The target is an Mrr-like N-terminal domain-containing restriction system protein from a Poribacteria bacterium: MSITGKKELEKPILEILADGKEWERMALVVELASRLSLTDAELSEGLGGRHAETISKSKLYRYANRAMEDLQVDGFIENPEHGIWRIKT

The starting binder is a 121-residue nanobody: QVQLVESGGGLVQAGGSLRLSCAASGFTLSTHPVHWYRQAPGKEREWVAAINNRGSATHYADSVKGRFTISRDNAKNTVYLQMNSLKPEDTAVYYCNVRGLDRYGIPVAYWGQGTQVTVSA

In silico complex, binder last:
């Protein structure tokens, strides 16, 4: 499955967080990759056609962070501690 | 005491419509996102829809997108789920849910008692 932007990540991120538990950012991104059945090649795609040698440089990570920011601004999720995310309480 | 009360469920034929309501007391819904969940017999509870505190953004599970609409009336402290083009697979008990903090600041989920929706073929 190819990722084309942050918009397609908002629903699966919200589905992951719907259990009401706190999620560490990288754990959330790894779970997202699993649910989207991303290949190693897709996980190695960076923004602008660059190779991503780590997940933190991947398109997935960058778009997931932007999607989480939008969900937070819209009032669906919150960041109670650095790097920790949950449904807004 | 926080209380959420769902209503509007019933028996309806496939292709029909129902409008569910979630009315809150002891809690102001306008400061929180509200979620609808459903649970069919023998299945895990599944997330259906969400609306943010202002009503400006909504999200839906794929199985209901295009058929269900979540909305809120903050003046009435009530959230709605308009369900159109109902299918037998939509048969479930529907719950509204809000997550907040208890008096000690500990996260807690508030649930209503649920309202039964039954869709006949």
């Amino acid at each position: 499955m190819s990722i084309t932007g942050k918009k397609e990540l908002e629903k699966p991120i919200l589905e992951i967080l719907a259990d009401g538990k706190e999620w560490e950012r990288m754990a959330l991104v790894v779970e997202l990759a699993s649910r989207l059945s991303l290949t190693d090649a897709e996980l190695s795609e960076g923004l602008g056609g660059r190779h991503a040698e780590t997940i933190s440089k991947s398109k997935l990570y960058r778009y997931a962070n932007r999607a989480m920011e939008d969900l937070q601004v819209d009032g669906f999720i919150e960041n109670p501690e650095h790097g920790i995310w949950r449904i807004k309480t | 005491q926080v209380q959420l009360v769902e209503s509007g469920g019933g028996l309806v034929q496939a292709g029909g419509s129902l409008r569910l309501s979630c009315a809150a007391s002891g809690f102001t819904l306008s400061t929180h996102p509200v979620h609808w969940y459903r649970q069919a017999p023998g299945k895990e509870r599944e997330w259906v829809a969400a609306i943010n505190n202002r009503g400006s953004a909504t999200h839906y599970a794929d199985s209901v997108k295009g058929r269900f609409t979540i909305s809120r009336d903050n003046a009435k402290n009530t959230v709605y789920l308009q369900m159109n083009s109902l299918k037998p697979e939509d048969t479930a008990v529907y719950y509204c849910n809000v997550r907040g903090l208890d008096r000690y600041g500990i996260p807690v989920a508030y649930w209503g008692q649920g309202t039964q929706v039954t869709v006949s073929a």

The site combines a hydrophobic patch around target Leu14, Leu71 and Phe76, a turn at Ala18–Gly20, and the Arg86–Thr89 tail. The nanobody covers Phe76 with CDR2, rests its framework against the helix carrying Leu14, and reaches the tail with CDR1 and CDR3. Numbering is sequential along each chain, not by antibody convention, and all edits are to the binder. Every structure and binding outcome here is computed, not measured.

Q: Is binding preserved, improved or reduced following Pro107→Arg in CDR3?

A: Reduced, by prediction. Proline only grazes target Arg86, and the mutant has no reliable pose. Placing one arginine beside another may be costly in this setting.

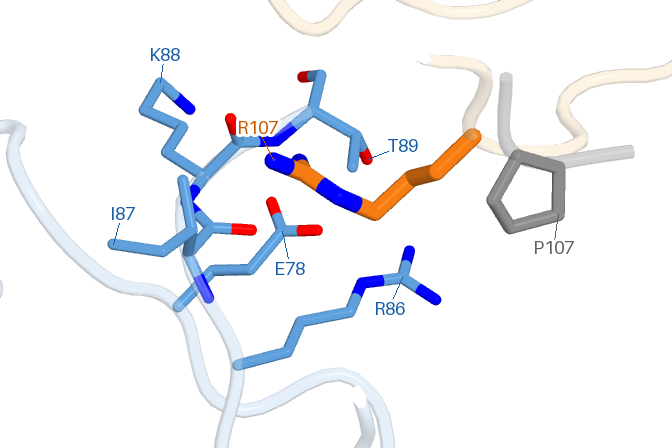
Pro107→Arg overlaid on the earlier pose near target Glu78 and Arg86, with the old side chain gray, the new one orange and target residues blue. Each close-up shows one of several predicted models, with close polar atoms joined by dashes; a bond that most other predictions lack is treated as absent in the text.

Q: Does Pro107→Leu make the binder stick better?

A: No, predicted binding is worse. An uncharged replacement also leaves the placement uncertain, so repulsion from target Arg86 cannot explain both results. Proline may help shape the starting loop.

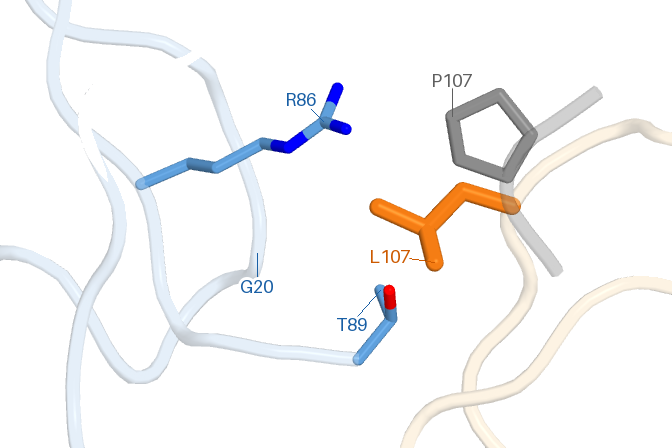
Pro107→Leu near target Gly20, Arg86 and Thr89.

Q: Does binding survive His35→Phe/Ala50→Tyr/Asn52→Lys intact?

A: No, it is predicted to weaken, with no clear docking. In CDR2, Ala50 and Asn52 lie against target Phe76, and Asn52 hydrogen-bonds to the Asp74 backbone. Larger residues could disrupt that fit, though the CDR1 edit may contribute.

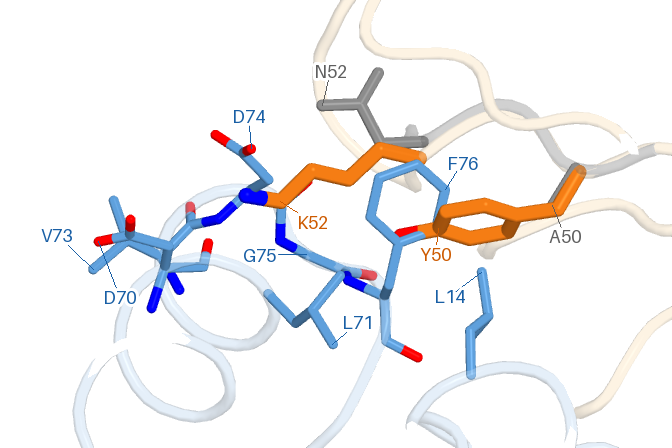
Asn52→Lys/Ala50→Tyr overlaid on the earlier pose near target Leu14, Asp74 and Phe76.

Q: What happens to binding with His32→Lys/Ala57→Trp/Leu101→Asn?

A: Predicted binding decreases. His32 meets target Thr89, which Leu101 brushes, while Ala57 sits against target Asp74 and Phe76. No dependable complex emerges, perhaps because tryptophan overfills alanine's space.

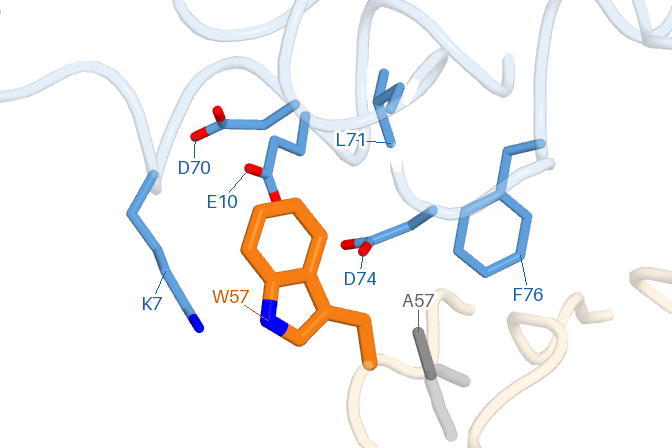
Ala57→Trp near target Leu71, Asp74 and Phe76.

Q: Is binding preserved, improved or reduced following Asn53→Thr/Thr58→Val/Leu101→Gln?

A: Reduced, in the model. The original residues only skim target Asp74, Phe76 and Thr89, respectively, so the contacts don't explain why the pose becomes uncertain.

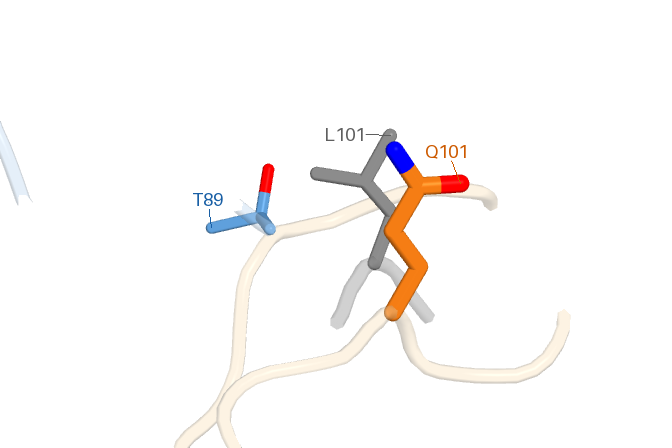
Leu101→Gln beside target Thr89.

Q: Does Thr31→Phe/Asn52→Gln/Thr58→Ile tighten the binder's hold?

A: No, computed binding worsens and the docking is unresolved. Thr31 and Thr58 are marginal contacts. Asn52 is a likelier suspect, since glutamine's extra carbon could misalign the hydrogen bond to target Asp74.

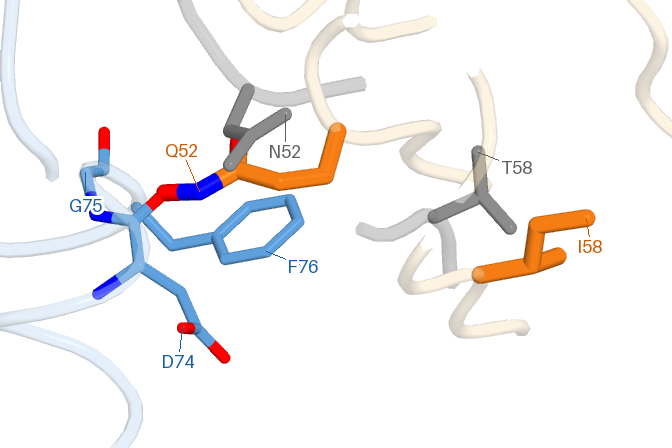
Asn52→Gln/Thr58→Ile near target Asp74, Gly75 and Phe76.

Q: Does binding survive Arg99→Val in CDR3?

A: Yes, and it is predicted to improve, making this the running best. Valine keeps arginine's packing against target Gly20 and Ile87 but gives up its hydrogen bond to the Ala18 backbone. Binder Leu101 and Pro107 now settle against target Thr89 and Arg86, while binder Tyr37, Trp47 and Ala50 lose contacts. A compact hydrophobic residue may let CDR3 sit closer to the tail.

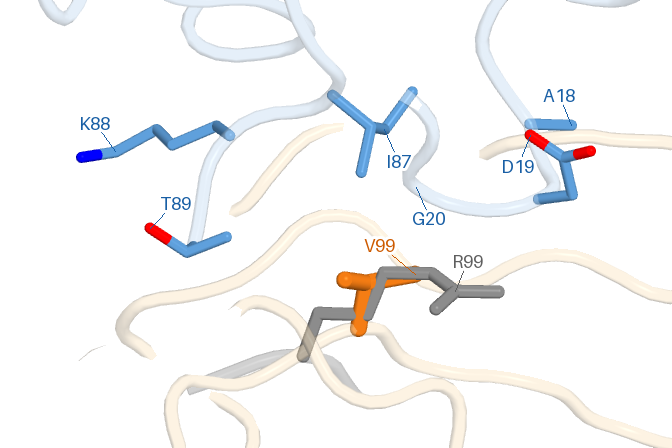
Arg99→Val near target Ala18, Gly20 and Ile87.

Q: What happens on adding Ala50→Tyr/Val99→Tyr/Ala109→Tyr?

A: Predicted binding falls sharply, with no credible pose. Val99 already fits against target Gly20 and Ile87, and the alanines lie near target Phe76 and Asp19. The aromatic rings may need more room than these spots offer.

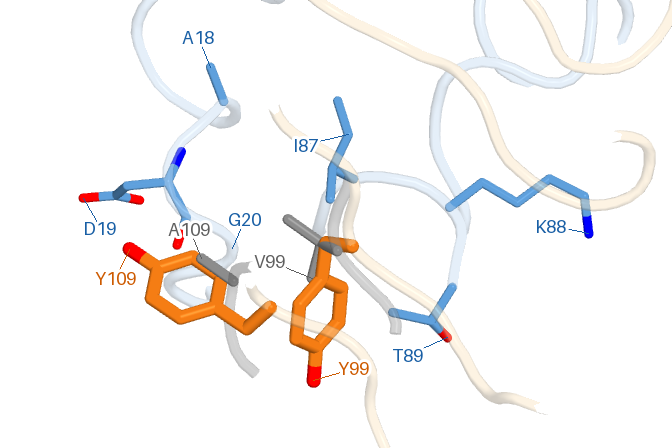
Val99→Tyr/Ala109→Tyr overlaid on the earlier pose near target Asp19, Gly20 and Ile87.

Q: Is binding preserved, improved or reduced following His32→Pro/Ala57→Leu/Leu101→Glu?

A: Greatly reduced in the prediction, which finds no firm placement. His32 and Leu101 both touch target Thr89, the histidine also hydrogen-bonding to its backbone. Proline and glutamate could disturb that grip, and leucine could crowd target Phe76.

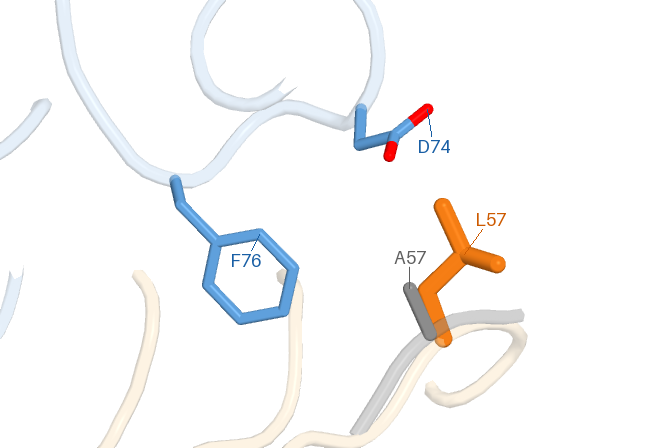
Ala57→Leu beside target Asp74 and Phe76.

Q: Does Arg54→Asp/Gly100→Gln/Pro107→Arg make the binder stick better?

A: Yes, predicted binding improves greatly, and this becomes the running best. In a shifted pose, Arg107 forms a salt bridge with target Glu78 and hydrogen-bonds to the Gly20 and Ile87 backbones, despite lying against the like-charged Arg86. Asp54 has no steady contact, and Gln100 only grazes target Thr89.

Binder His35 and Tyr37 gain contacts on the Leu14 helix, while His59 loses its packing there and Leu101 leaves target Thr89. Arg107 alone hurt the starting design, so its value seems to depend on Val99, its companion edits, or both.

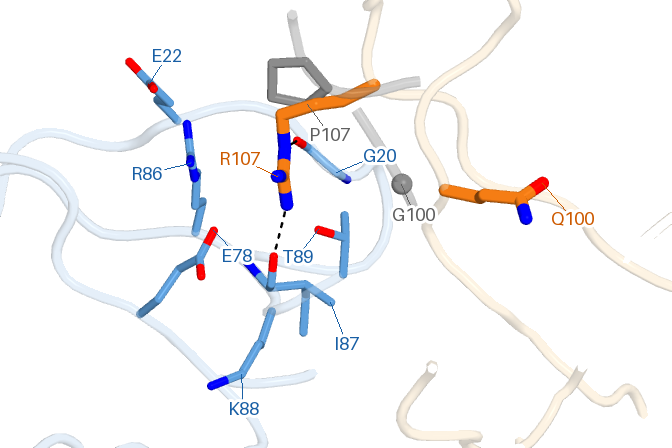
Pro107→Arg/Gly100→Gln near target Gly20, Glu78, Arg86, Ile87 and Thr89.

Q: Does binding survive Pro33→His/Ala57→Thr/Arg107→Asn intact?

A: No, it is predicted to weaken severely, and the pose becomes unreliable. Asparagine lacks the charge and reach for the bridge to target Glu78. Pro33's contact with target Lys88 and Ala57's with Phe76 are also at stake, so the blame may be shared.

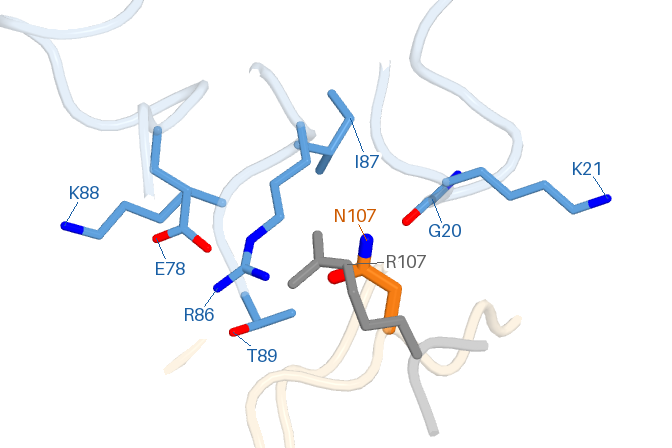
Arg107→Asn overlaid on the earlier pose near target Gly20, Glu78 and Arg86.

Q: What happens to binding with Ala50→Ser/Gln100→Asp/Arg107→His?

A: Predicted binding increases, and all three edits join the running best. His107 trades arginine's salt bridge and backbone bonds for a hydrogen bond to target Arg86 and packing against Arg86 and Thr89. A mostly neutral histidine plausibly relieves repulsion. Ser50 keeps the contact with target Phe76, and Asp100 stays peripheral. Binder His35 loses its packing with target Leu14, and Val99 with Thr89. No single edit can claim the gain.

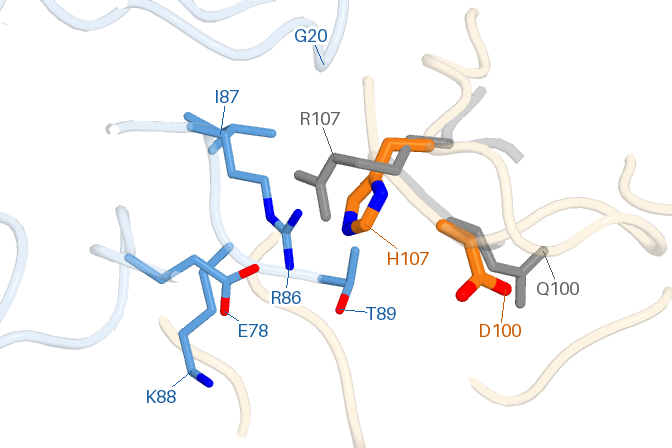
Arg107→His/Gln100→Asp near target Glu78, Arg86 and Thr89.

Q: Is binding preserved, improved or reduced following Ala57→Gly?

A: Sharply reduced, by prediction. Removing the methyl group that rests against target Asp74 and Phe76 is enough to leave the docking in doubt. Lost packing, a floppier CDR2, or both could be responsible.

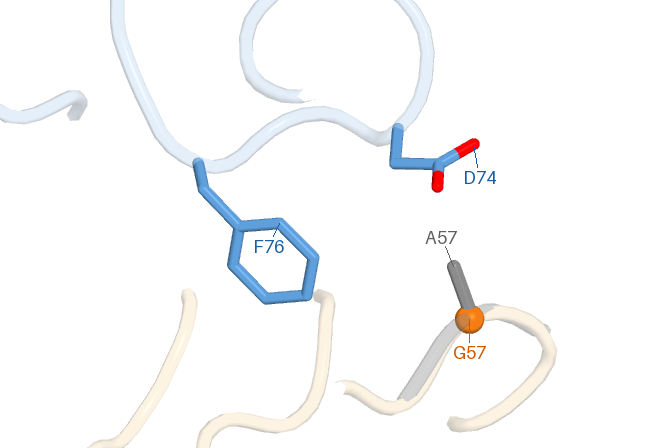
Ala57→Gly overlaid on the earlier pose beside target Asp74 and Phe76.

Q: Does Ser50→Ala/Val99→Pro/His107→Arg strengthen binding?

A: No, modelled binding is far worse. The pose shifts, positions 99 and 107 lose steady contact, and CDR1 loses packing with target Lys88 and Thr89. Ala50 still meets target Phe76. Since Ala50 and Arg107 worked together earlier, suspicion falls on proline distorting CDR3.

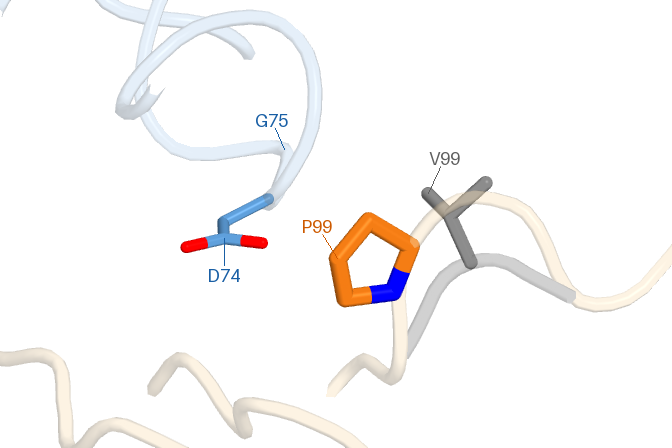
Val99→Pro with the binders superimposed, showing target Asp74 and Gly75.

Q: Does binding survive Asn97→Lys/Asp100→Ile/His107→Thr in CDR3?

A: No, it weakens greatly in the prediction, without a trustworthy pose. Threonine may be too short to reproduce histidine's contacts with target Arg86 and Thr89. The other positions touch the target only lightly but could affect loop shape.

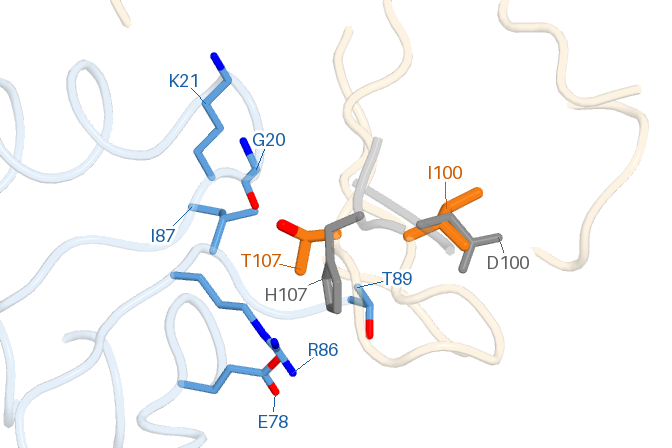
His107→Thr/Asp100→Ile overlaid on the earlier pose near target Arg86 and Thr89.

Q: What happens to binding with Ser50→Pro?

A: Predicted binding drops steeply, and no clear complex forms. Alanine and serine can both fit against target Phe76. Proline is small too, but lacks a backbone NH and may distort the strand leading into CDR2.

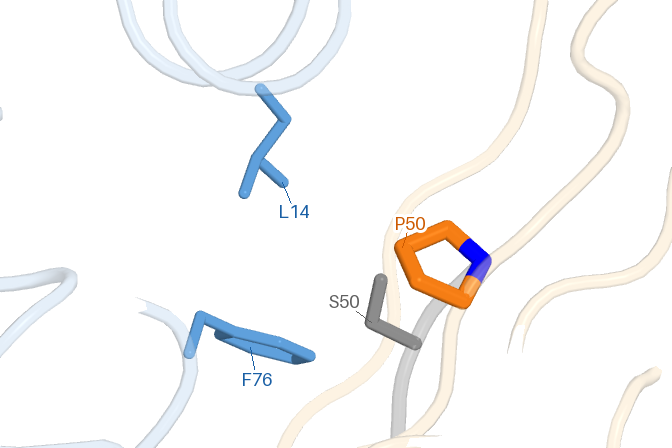
Ser50→Pro near target Leu14 and Phe76.

Q: Is binding preserved, improved or reduced following His35→Trp/Ile51→Tyr/His59→Lys?

A: Greatly reduced, in the model. His59 had hydrogen-bonded to target Glu10 and Asp74 while leaning on Phe76. The mutant docks differently, with Trp35 against target Val30, Ala33 and Ser34, Lys59 brushing Ser37 and Thr39, and Tyr51 making no steady contact. Losing the His59 network is one plausible cause, and added bulk is another.

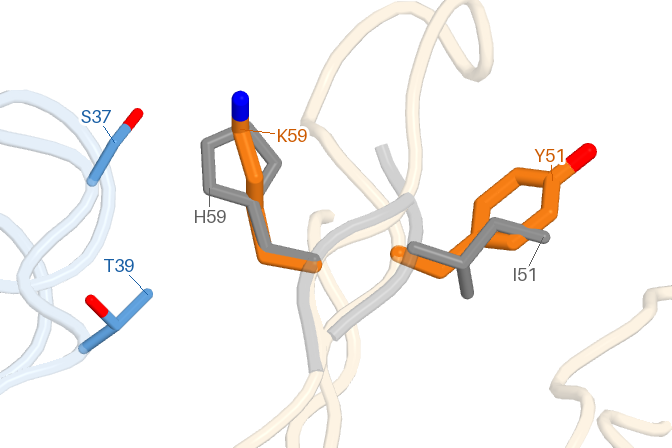
His59→Lys/Ile51→Tyr with the binders superimposed, showing target Ser37 and Thr39.

Q: Does Val99→Ile make the binder stick better?

A: No, predicted binding is far worse. One extra carbon beside target Gly20 and Ile87 leaves the placement uncertain. The longer but flexible arginine fitted in the starting design, so the problem may be branched bulk in the present arrangement.

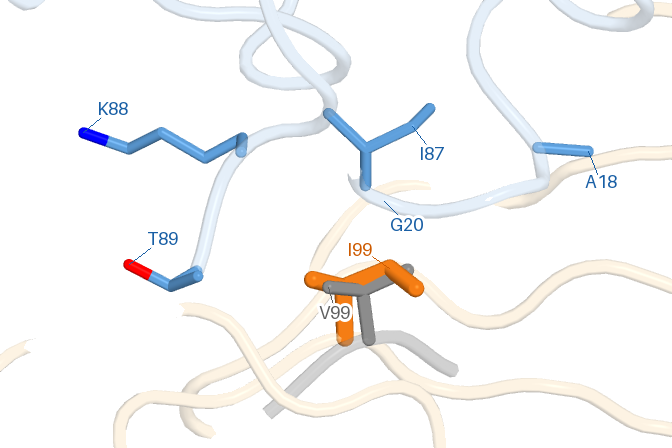
Val99→Ile near target Ala18, Gly20 and Ile87.

The best design overall carries Ala50→Ser/Arg54→Asp/Arg99→Val/Gly100→Asp/Pro107→His. It has a confidently modelled interface and is predicted to bind far better than the start.

Its sequence is: QVQLVESGGGLVQAGGSLRLSCAASGFTLSTHPVHWYRQAPGKEREWVASINNDGSATHYADSVKGRFTISRDNAKNTVYLQMNSLKPEDTAVYYCNVVDLDRYGIHVAYWGQGTQVTVSA

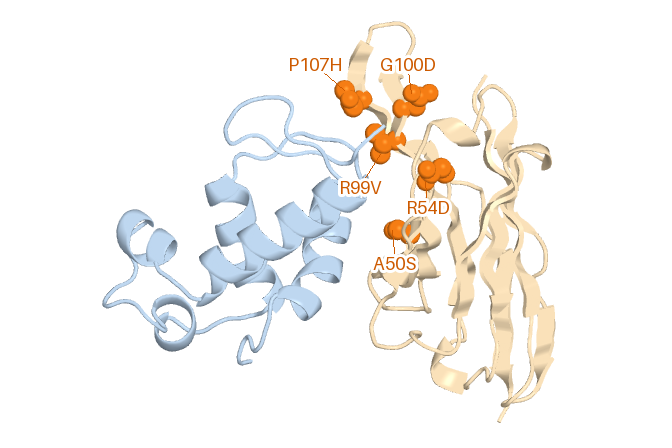
The final complex, with the target pale blue, the binder pale orange and side chains that differ from the start as orange spheres.

So what does this target want? Around its Phe76, the predictions favor small binder residues, with alanine at 57 and serine or alanine at 50, plus Asn52 and His59 to hydrogen-bond with target Asp74. At the turn and tail, they favor compact Val99 against target Gly20 and Ile87 and, alongside the other retained edits, a hydrogen-bonding histidine at 107 beside target Arg86. Binder His32 and Pro33 support the tail contact, while framework Tyr37 and Trp47 hold the helix and Glu46 pairs with target Lys11.

The clearest things to avoid, each predicted from a single edit, are glycine at 57, proline at 50 and isoleucine at 99. Bulky residues at 50 or 57 and replacements for Asn52 or His59 also look unfavorable, though that evidence comes only from combined edits.